Mutating a minibinder against a bacterial VRR-NUC domain-containing protein

The target is a bacterial VRR-NUC domain-containing protein.

Target sequence: MNGSSEKAIVGKILRFLNALPGCVARKRWGGGMGVAGDPDITGCLCGHHLEFEVKRPGEQPTVLQAKRLEEWRQAGAVVAVVTSVEEVRSILASEGLLEADGAETS

Starting binder: QSKSDERFERFFKADLFLLEELAKEGELSPKIKKIYEKFKKNAEKIKNMSEKEREKVKKLNKEEMEIVKKEQ

Backbone model:
């Protein structure tokens, strides 16, 4: 297996998200006060709430993790299970959050 | 315009970041390396681009990133 550990993938995604203008993202704290199964990354991009569960390629979320993602989705967050920065970028693009703005009226 | 500038920079940086990560993972193919060098050159100018330059860069970057994706 040539892939990164889950922890390494989380770190790359956080660096990517926090490099984007208008985006703040953080690793979710999972100490004794955390909610079991909550996504690994929480953030906001231009007013859009982000919740991402990170897995190594080929791994699936647990049933509880899937339930938590659905809860966040129902509340209006952009949610996904992702294995790479490229997948995160694709999701943001599909949500219209990486548009170059085709029309300019300056 | 500040928001228009921010959108363009966000668009551009998302792609540049992917290329930087690929470069860290190993040696880039000659085609991808040329794409990456163009991105780095444009990154130096990003705050001073005219709208016409931005439109050219938007179109080029979309085309070149499709090439990068196909090689993934």
């Amino acid at each position: 297996m040539n892939g990164s550990s889950e922890k390494a993938i989380v770190g790359k995604i956080l660096r990517f998200l926090n490099a984007l203008p208008g985006c703040v993202a953080r690793k979710r704290w999972g100490g004794g006060m955390g909610v079991a199964g909550d996504p690994d990354i929480t953030g906001c991009l231009c007013g859009h709430h982000l919740e991402f569960e990170v897995k190594r390629p080929g791994e699936q979320p647990t049933v509880l993790q899937a339930k938590r993602l659905e809860e966040w989705r129902q509340a209006g967050a952009v949610v996904a299970v992702v294995t790479s920065v490229e997948e995160v970028r694709s999701i943001l693009a599909s949500e219209g959050l990486l548009e170059a703005d085709g029309a300019e009226t300056s | 315009q500040s928001k228009s500038d921010e959108r363009f920079e966000r668009f551009f940086k998302a792609d540049l970041f992917l290329l930087e990560e690929l470069a860290k993972e190993g040696e880039l193919s000659p085609k991808i390396k040329k794409i990456y060098e163009k991105f780095k050159k444009n990154a130096e100018k990003i705050k001073n681009m005219s709208e016409k330059e931005r439109e050219k860069v938007k179109k080029l970057n979309k085309e070149e990133m499709e090439i990068v994706k196909k090689e993934q």

All structures and changes in binding described here come from prediction, with nothing measured at the bench.

1. K13Y changes Lys13, on the binder's first helix, which rests against Pro21 in a target loop. The variant is a poorer predicted binder, so the starting design remains the running best. Tyr13 still touches the proline, but the binder shifts, gaining contacts with target Gly96 and Glu99 while its Ala14 and Leu18 lose target Leu98 and Val85. That lost hydrophobic packing may outweigh the gains.

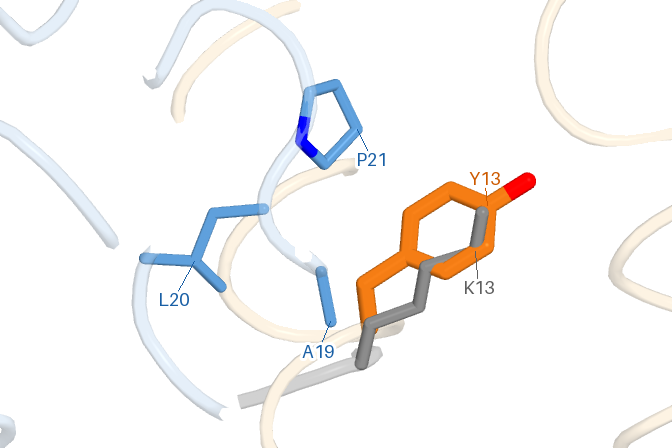
K13Y beside target Ala19, Leu20 and Pro21, with the old side chain gray, the new one orange and target residues blue. Throughout, dashed lines are the polar contacts of just the one model drawn; the text counts only contacts that most of the models share.

2. F17D replaces binder Phe17, whose ring lies against Arg15, Phe16 and Val85 on the target's helices. Predicted affinity is far lower, and the mutation is dropped. The binder has no reliable placement, probably because a small, charged aspartate cannot cover this largely nonpolar patch and is costly to bury.

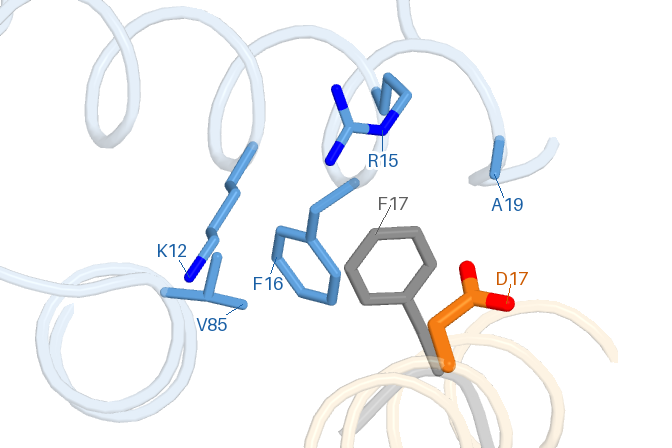
F17D laid onto the earlier pose, with target Lys12, Arg15, Phe16, Ala19 and Val85.

3. E25W puts tryptophan in place of binder Glu25, which forms a salt bridge with target Lys12. The predicted effect is strongly negative, so Glu25 stays. No convincing complex emerges. Losing the charge pair could be responsible, as could the bulk of the new ring.

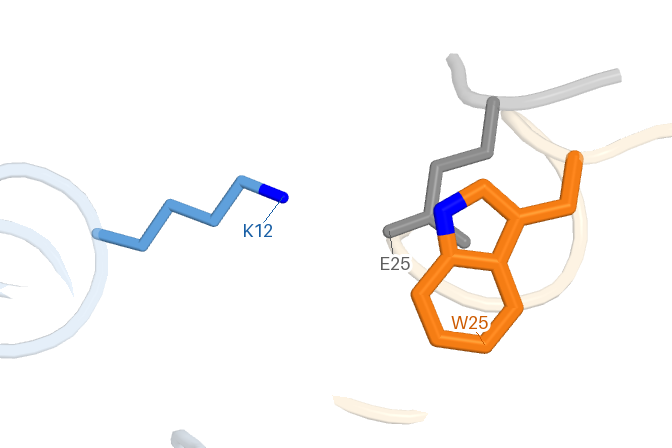
E25W beside target Lys12.

4. L18I alters binder Leu18, which packs against target Val85, Glu86 and Arg89. This is a better predicted binder and becomes the running best. Of those three, Ile18 touches only Arg89, so the contacts do not explain the gain.

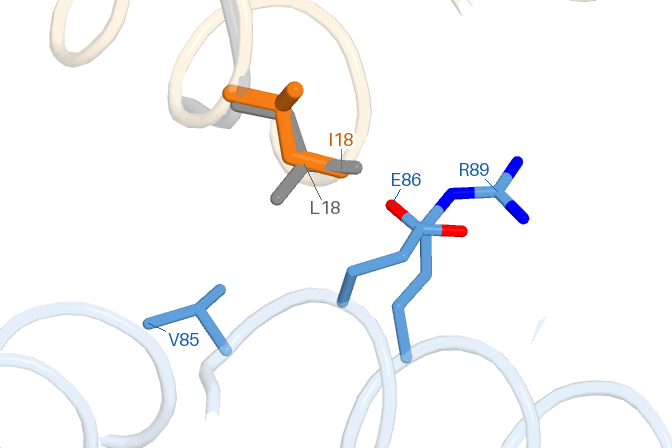
L18I with target Val85, Glu86 and Arg89.

5. E21K reverses the charge of binder Glu21, which only grazes target Lys12 and Arg15. Predicted affinity comes out much lower, and the variant is discarded. Its position on the target is uncertain. A lysine facing these positive residues is probably repelled, since charge matters even without close contact.

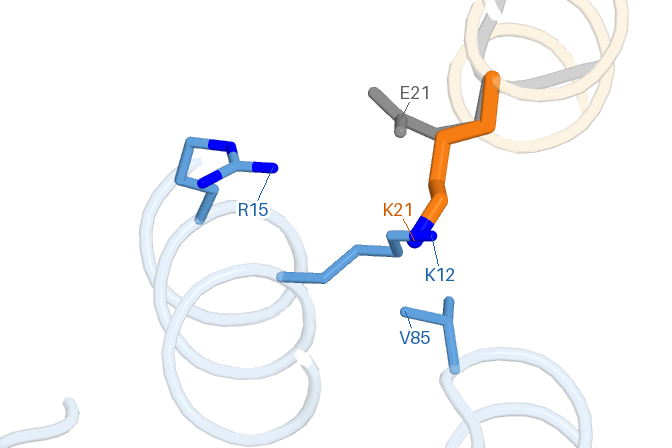
E21K superimposed on the earlier pose, near target Lys12, Arg15 and Val85.

6. D15N neutralizes binder Asp15, the salt-bridge partner of target Arg89. The result is a far poorer predicted binder, and Asp15 is retained. Asn15 hardly reaches the arginine, and binder Ala14 loses target Leu98. A new salt bridge between binder Glu21 and target Arg15 does not compensate. Asparagine is about the size of aspartate, so the missing charge is the likely cause.

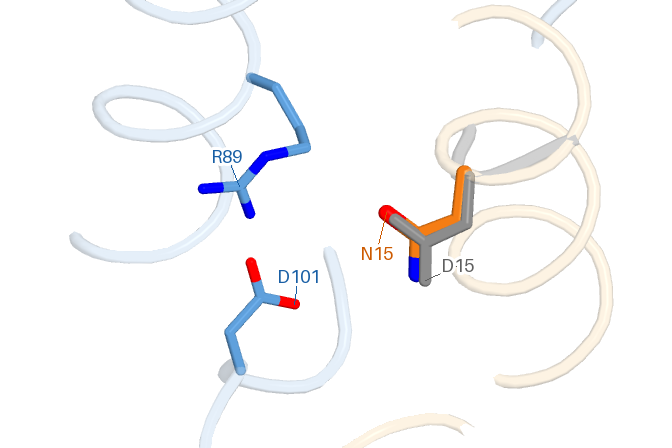
D15N with target Arg89 and Asp101.

7. F11N swaps binder Phe11, which leans on target Ala100, for a small polar residue. The predicted effect is positive, and this variant takes over as the running best. Asn11 hydrogen-bonds to target Arg89 and to the backbone of target Glu99. The binder also shifts: its Arg7 now lies along target Leu97 and Leu98 and pairs with Glu99, while its Arg10 gives up target Leu20, Pro21 and Leu98. An amide probably suits the polar groups here better than a phenyl ring does.

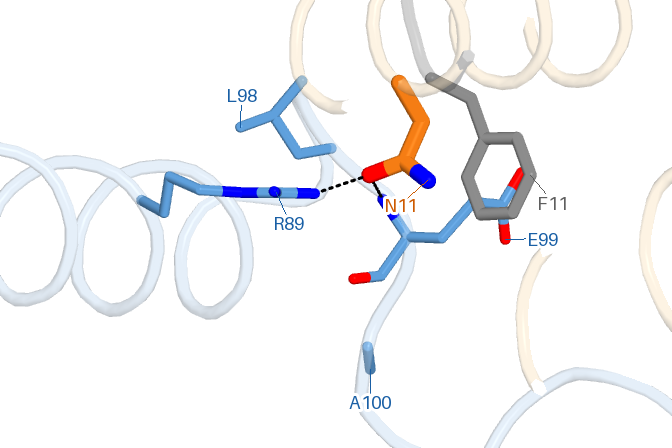
F11N with target Arg89, Leu98, Glu99 and Ala100.

8. N11M exchanges binder Asn11, hydrogen-bonded to target Arg89 and the Glu99 backbone, for methionine. Predicted affinity is much lower, so the asparagine stays. Met11 still touches Glu99 but makes neither hydrogen bond. With both phenylalanine and methionine trailing asparagine, the position appears to reward polar bonding over hydrophobic bulk.

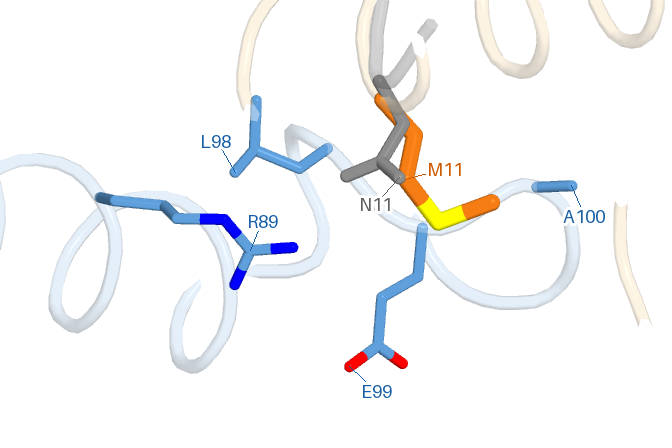
N11M among target Arg89, Leu98, Glu99 and Ala100.

9. F17I substitutes isoleucine for binder Phe17, which now contacts target Lys12, Arg15 and Phe16. It makes a much poorer predicted binder and is set aside. Ile17 touches target Phe16 and Ala19 but misses Lys12 and Arg15, and binder Arg10 loses its packing on target Cys46 and Leu97. Taken with F17D, this suggests that the site needs the reach and flat face of a ring, and that hydrophobicity alone falls short.

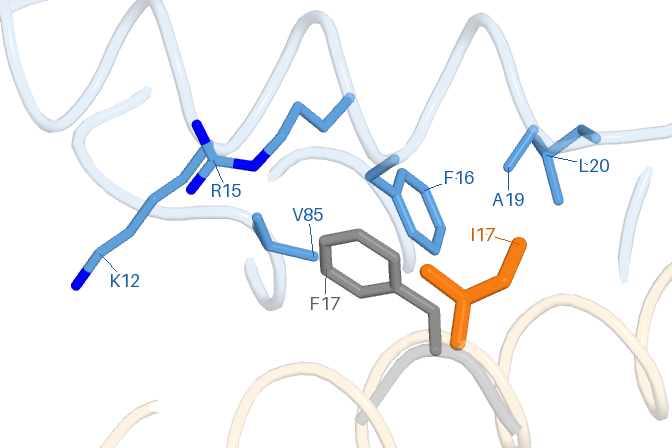
F17I with target Lys12, Arg15, Phe16, Ala19, Leu20 and Val85.

10. R7Q changes binder Arg7, which runs along the target loop from Gly96 to Glu99, hydrogen-bonding to the Gly96 backbone and forming a salt bridge with Glu99. The predicted effect is large and negative, leaving the running best unchanged. Gln7 keeps the hydrogen bond and still touches Glu99, but loses the salt bridge and the packing on target Leu97 and Leu98. It may be too short, or it may lack a needed charge.

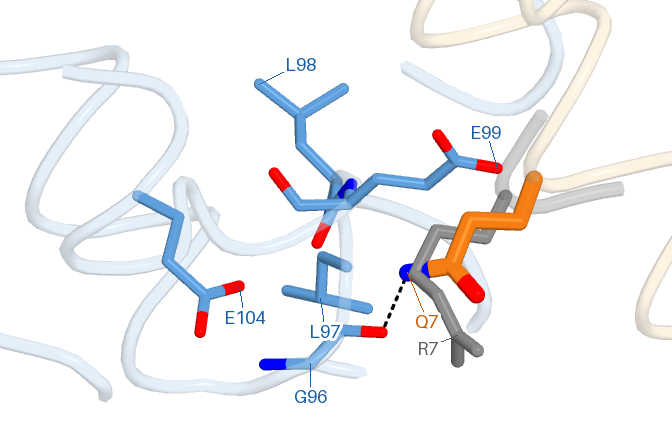
R7Q beside target Gly96, Leu97, Leu98, Glu99 and Glu104.

11. R7K places lysine at the same binder position, where arginine bonds to target Gly96 and Glu99 and packs along the loop. Predicted affinity is essentially unchanged, and Arg7 is kept. Lys7 packs against target Leu97, Leu98 and Glu99 without the hydrogen bond or a close salt bridge. Compared with glutamine, this points to a long, positive side chain mattering more than either individual bond.

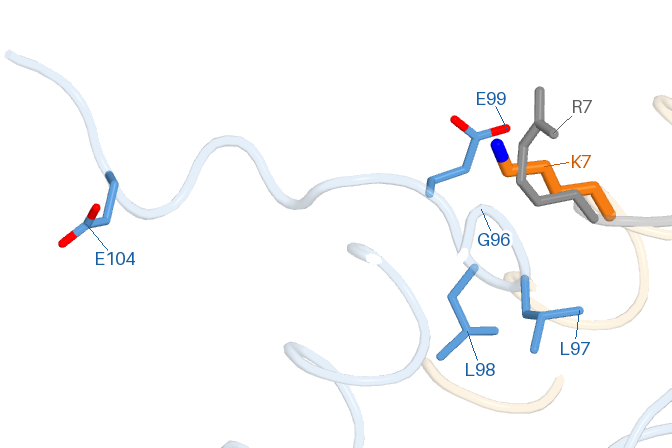
R7K against target Gly96, Leu97, Leu98, Glu99 and Glu104.

12. K59Q removes the charge of Lys59, on the binder's third helix, which has no lasting contact with the target. The predicted effect is neutral, and the mutation is not carried forward. Gln59 also stays clear of the target, which probably explains the tolerance.

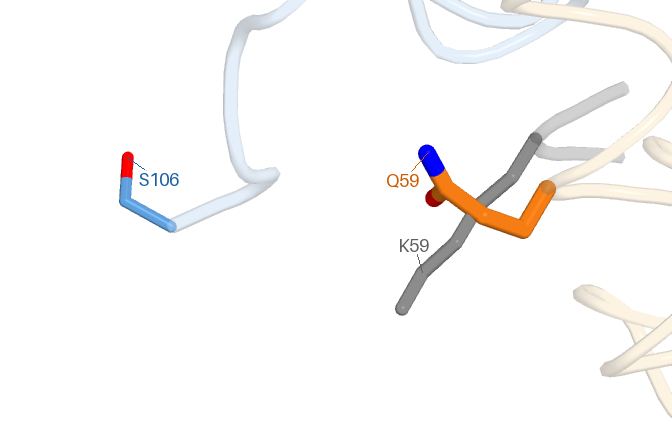
K59Q with target Ser106.

13. R10M replaces binder Arg10, which packs against target Leu45, Cys46 and Leu97 and donates a hydrogen bond to the Leu97 backbone. This variant is a far poorer predicted binder and is rejected. The modelled complex has no dependable arrangement. Methionine could supply nonpolar packing, so the loss likely reflects arginine's hydrogen bonding, charge or extra length.

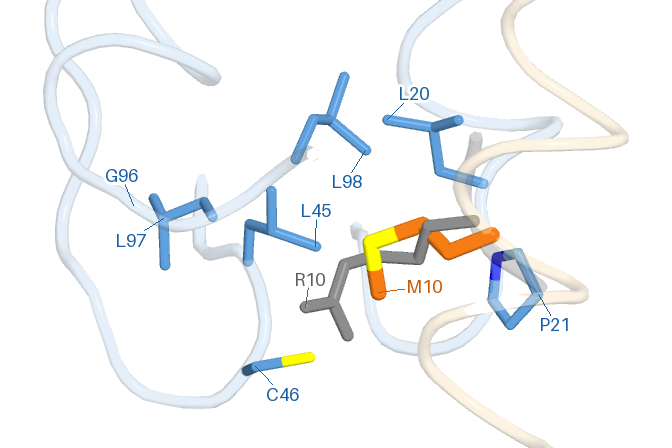
R10M with target Leu20, Pro21, Leu45, Cys46, Gly96, Leu97 and Leu98.

14. K13Y is now made in a binder carrying L18I and F11N, with Lys13 still resting on target Pro21. Predicted affinity is higher, making this the running best. Tyr13 packs on the proline, binder Glu9 joins it there, and binder Phe17 regains target Val85. Aromatic rings often stack well on proline. The contrast with the first variant suggests that tyrosine benefits from the changed background, perhaps the pose adopted after F11N.

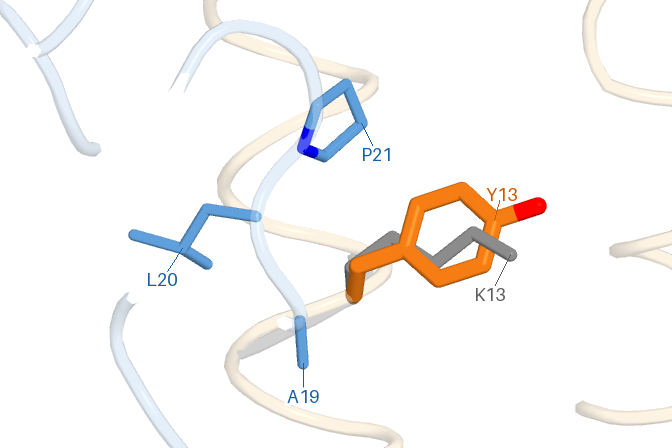
K13Y in the binder carrying L18I and F11N, beside target Ala19, Leu20 and Pro21.

15. E21I makes binder Glu21 hydrophobic, at a point where it packs on target Lys12 and forms a salt bridge with target Arg15. The predicted effect is sharply negative, so Glu21 remains. Ile21 makes no sustained contact, and binder Glu9 leaves target Pro21. Binder Glu25 picks up a salt bridge with target Lys12, without rescuing the variant. Both substitutions at position 21 fit a need for negative charge there.

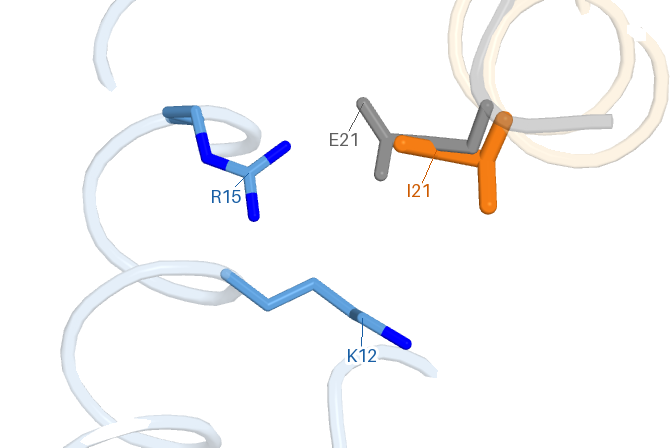
E21I with target Lys12 and Arg15.

16. E51K reverses the charge of Glu51, on the binder's third helix and away from the target. Predicted affinity stays about level, and the running best stands. Lys51 finds no partner either, so it is probably too distant for its charge to matter.

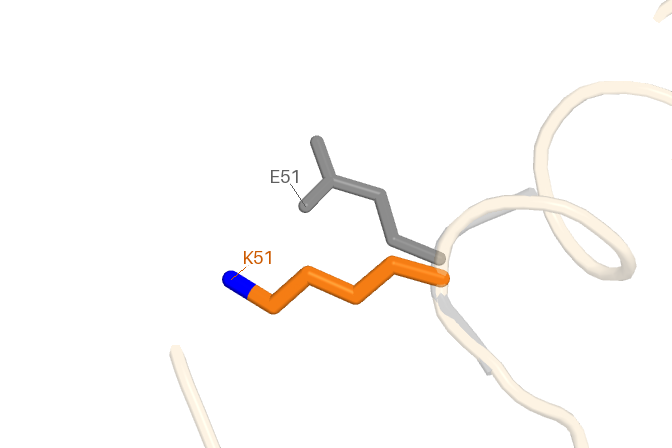
E51K, with no target residue near enough to draw.

17. E64D shortens binder Glu64, another third-helix residue with no regular target contact. The variant is a comparable predicted binder and is not adopted. Asp64 keeps the charge and remains off the interface, so little change would be expected.

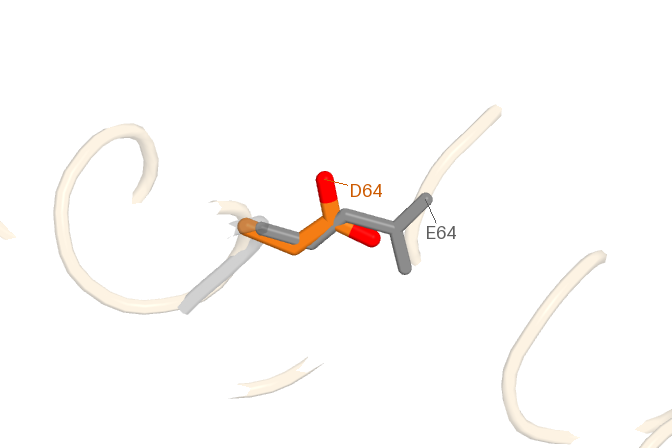
E64D, with no target residue in drawing range.

The best design overall is variant 14, which combines L18I, F11N and K13Y. It is a far better predicted binder than the starting design, and its interface is modelled with confidence.

Final binder: QSKSDERFERNFYADLFILEELAKEGELSPKIKKIYEKFKKNAEKIKNMSEKEREKVKKLNKEEMEIVKKEQ

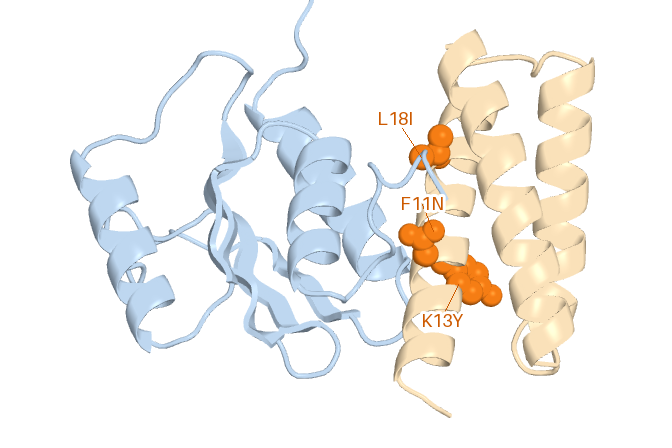
The final complex, with the target pale blue, the binder pale orange and the side chains that differ from the start as orange spheres.

The predictions favor a binder whose first helix carries the interface, with a nonpolar center and matched charges around it. At the center, binder Phe17 covers target Lys12, Arg15, Phe16 and Val85, beside binder Ala14 on target Phe16 and Leu98. The target's basic residues call for acids: binder Asp15 opposite Arg89, and binder Glu21 opposite Lys12 and Arg15.

Along the target loop from Gly96 to Glu99, the predictions favor arginine or lysine at binder position 7, arginine at 10 and a hydrogen-bonding asparagine at 11. Isoleucine is preferred to leucine at binder position 18, for unclear reasons, and tyrosine at 13 suits target Pro21 only in the later background. On the binder's third helix, Lys58 pairs with target Glu99, while positions 51, 59 and 64 tolerate the changes tried.

The changes to avoid in the binder, according to the predictions, are removing the ring at 17, the acids at 15 and 21 or the long positive side chains at 7 and 10, and placing a large nonpolar residue at 11 or tryptophan at 25.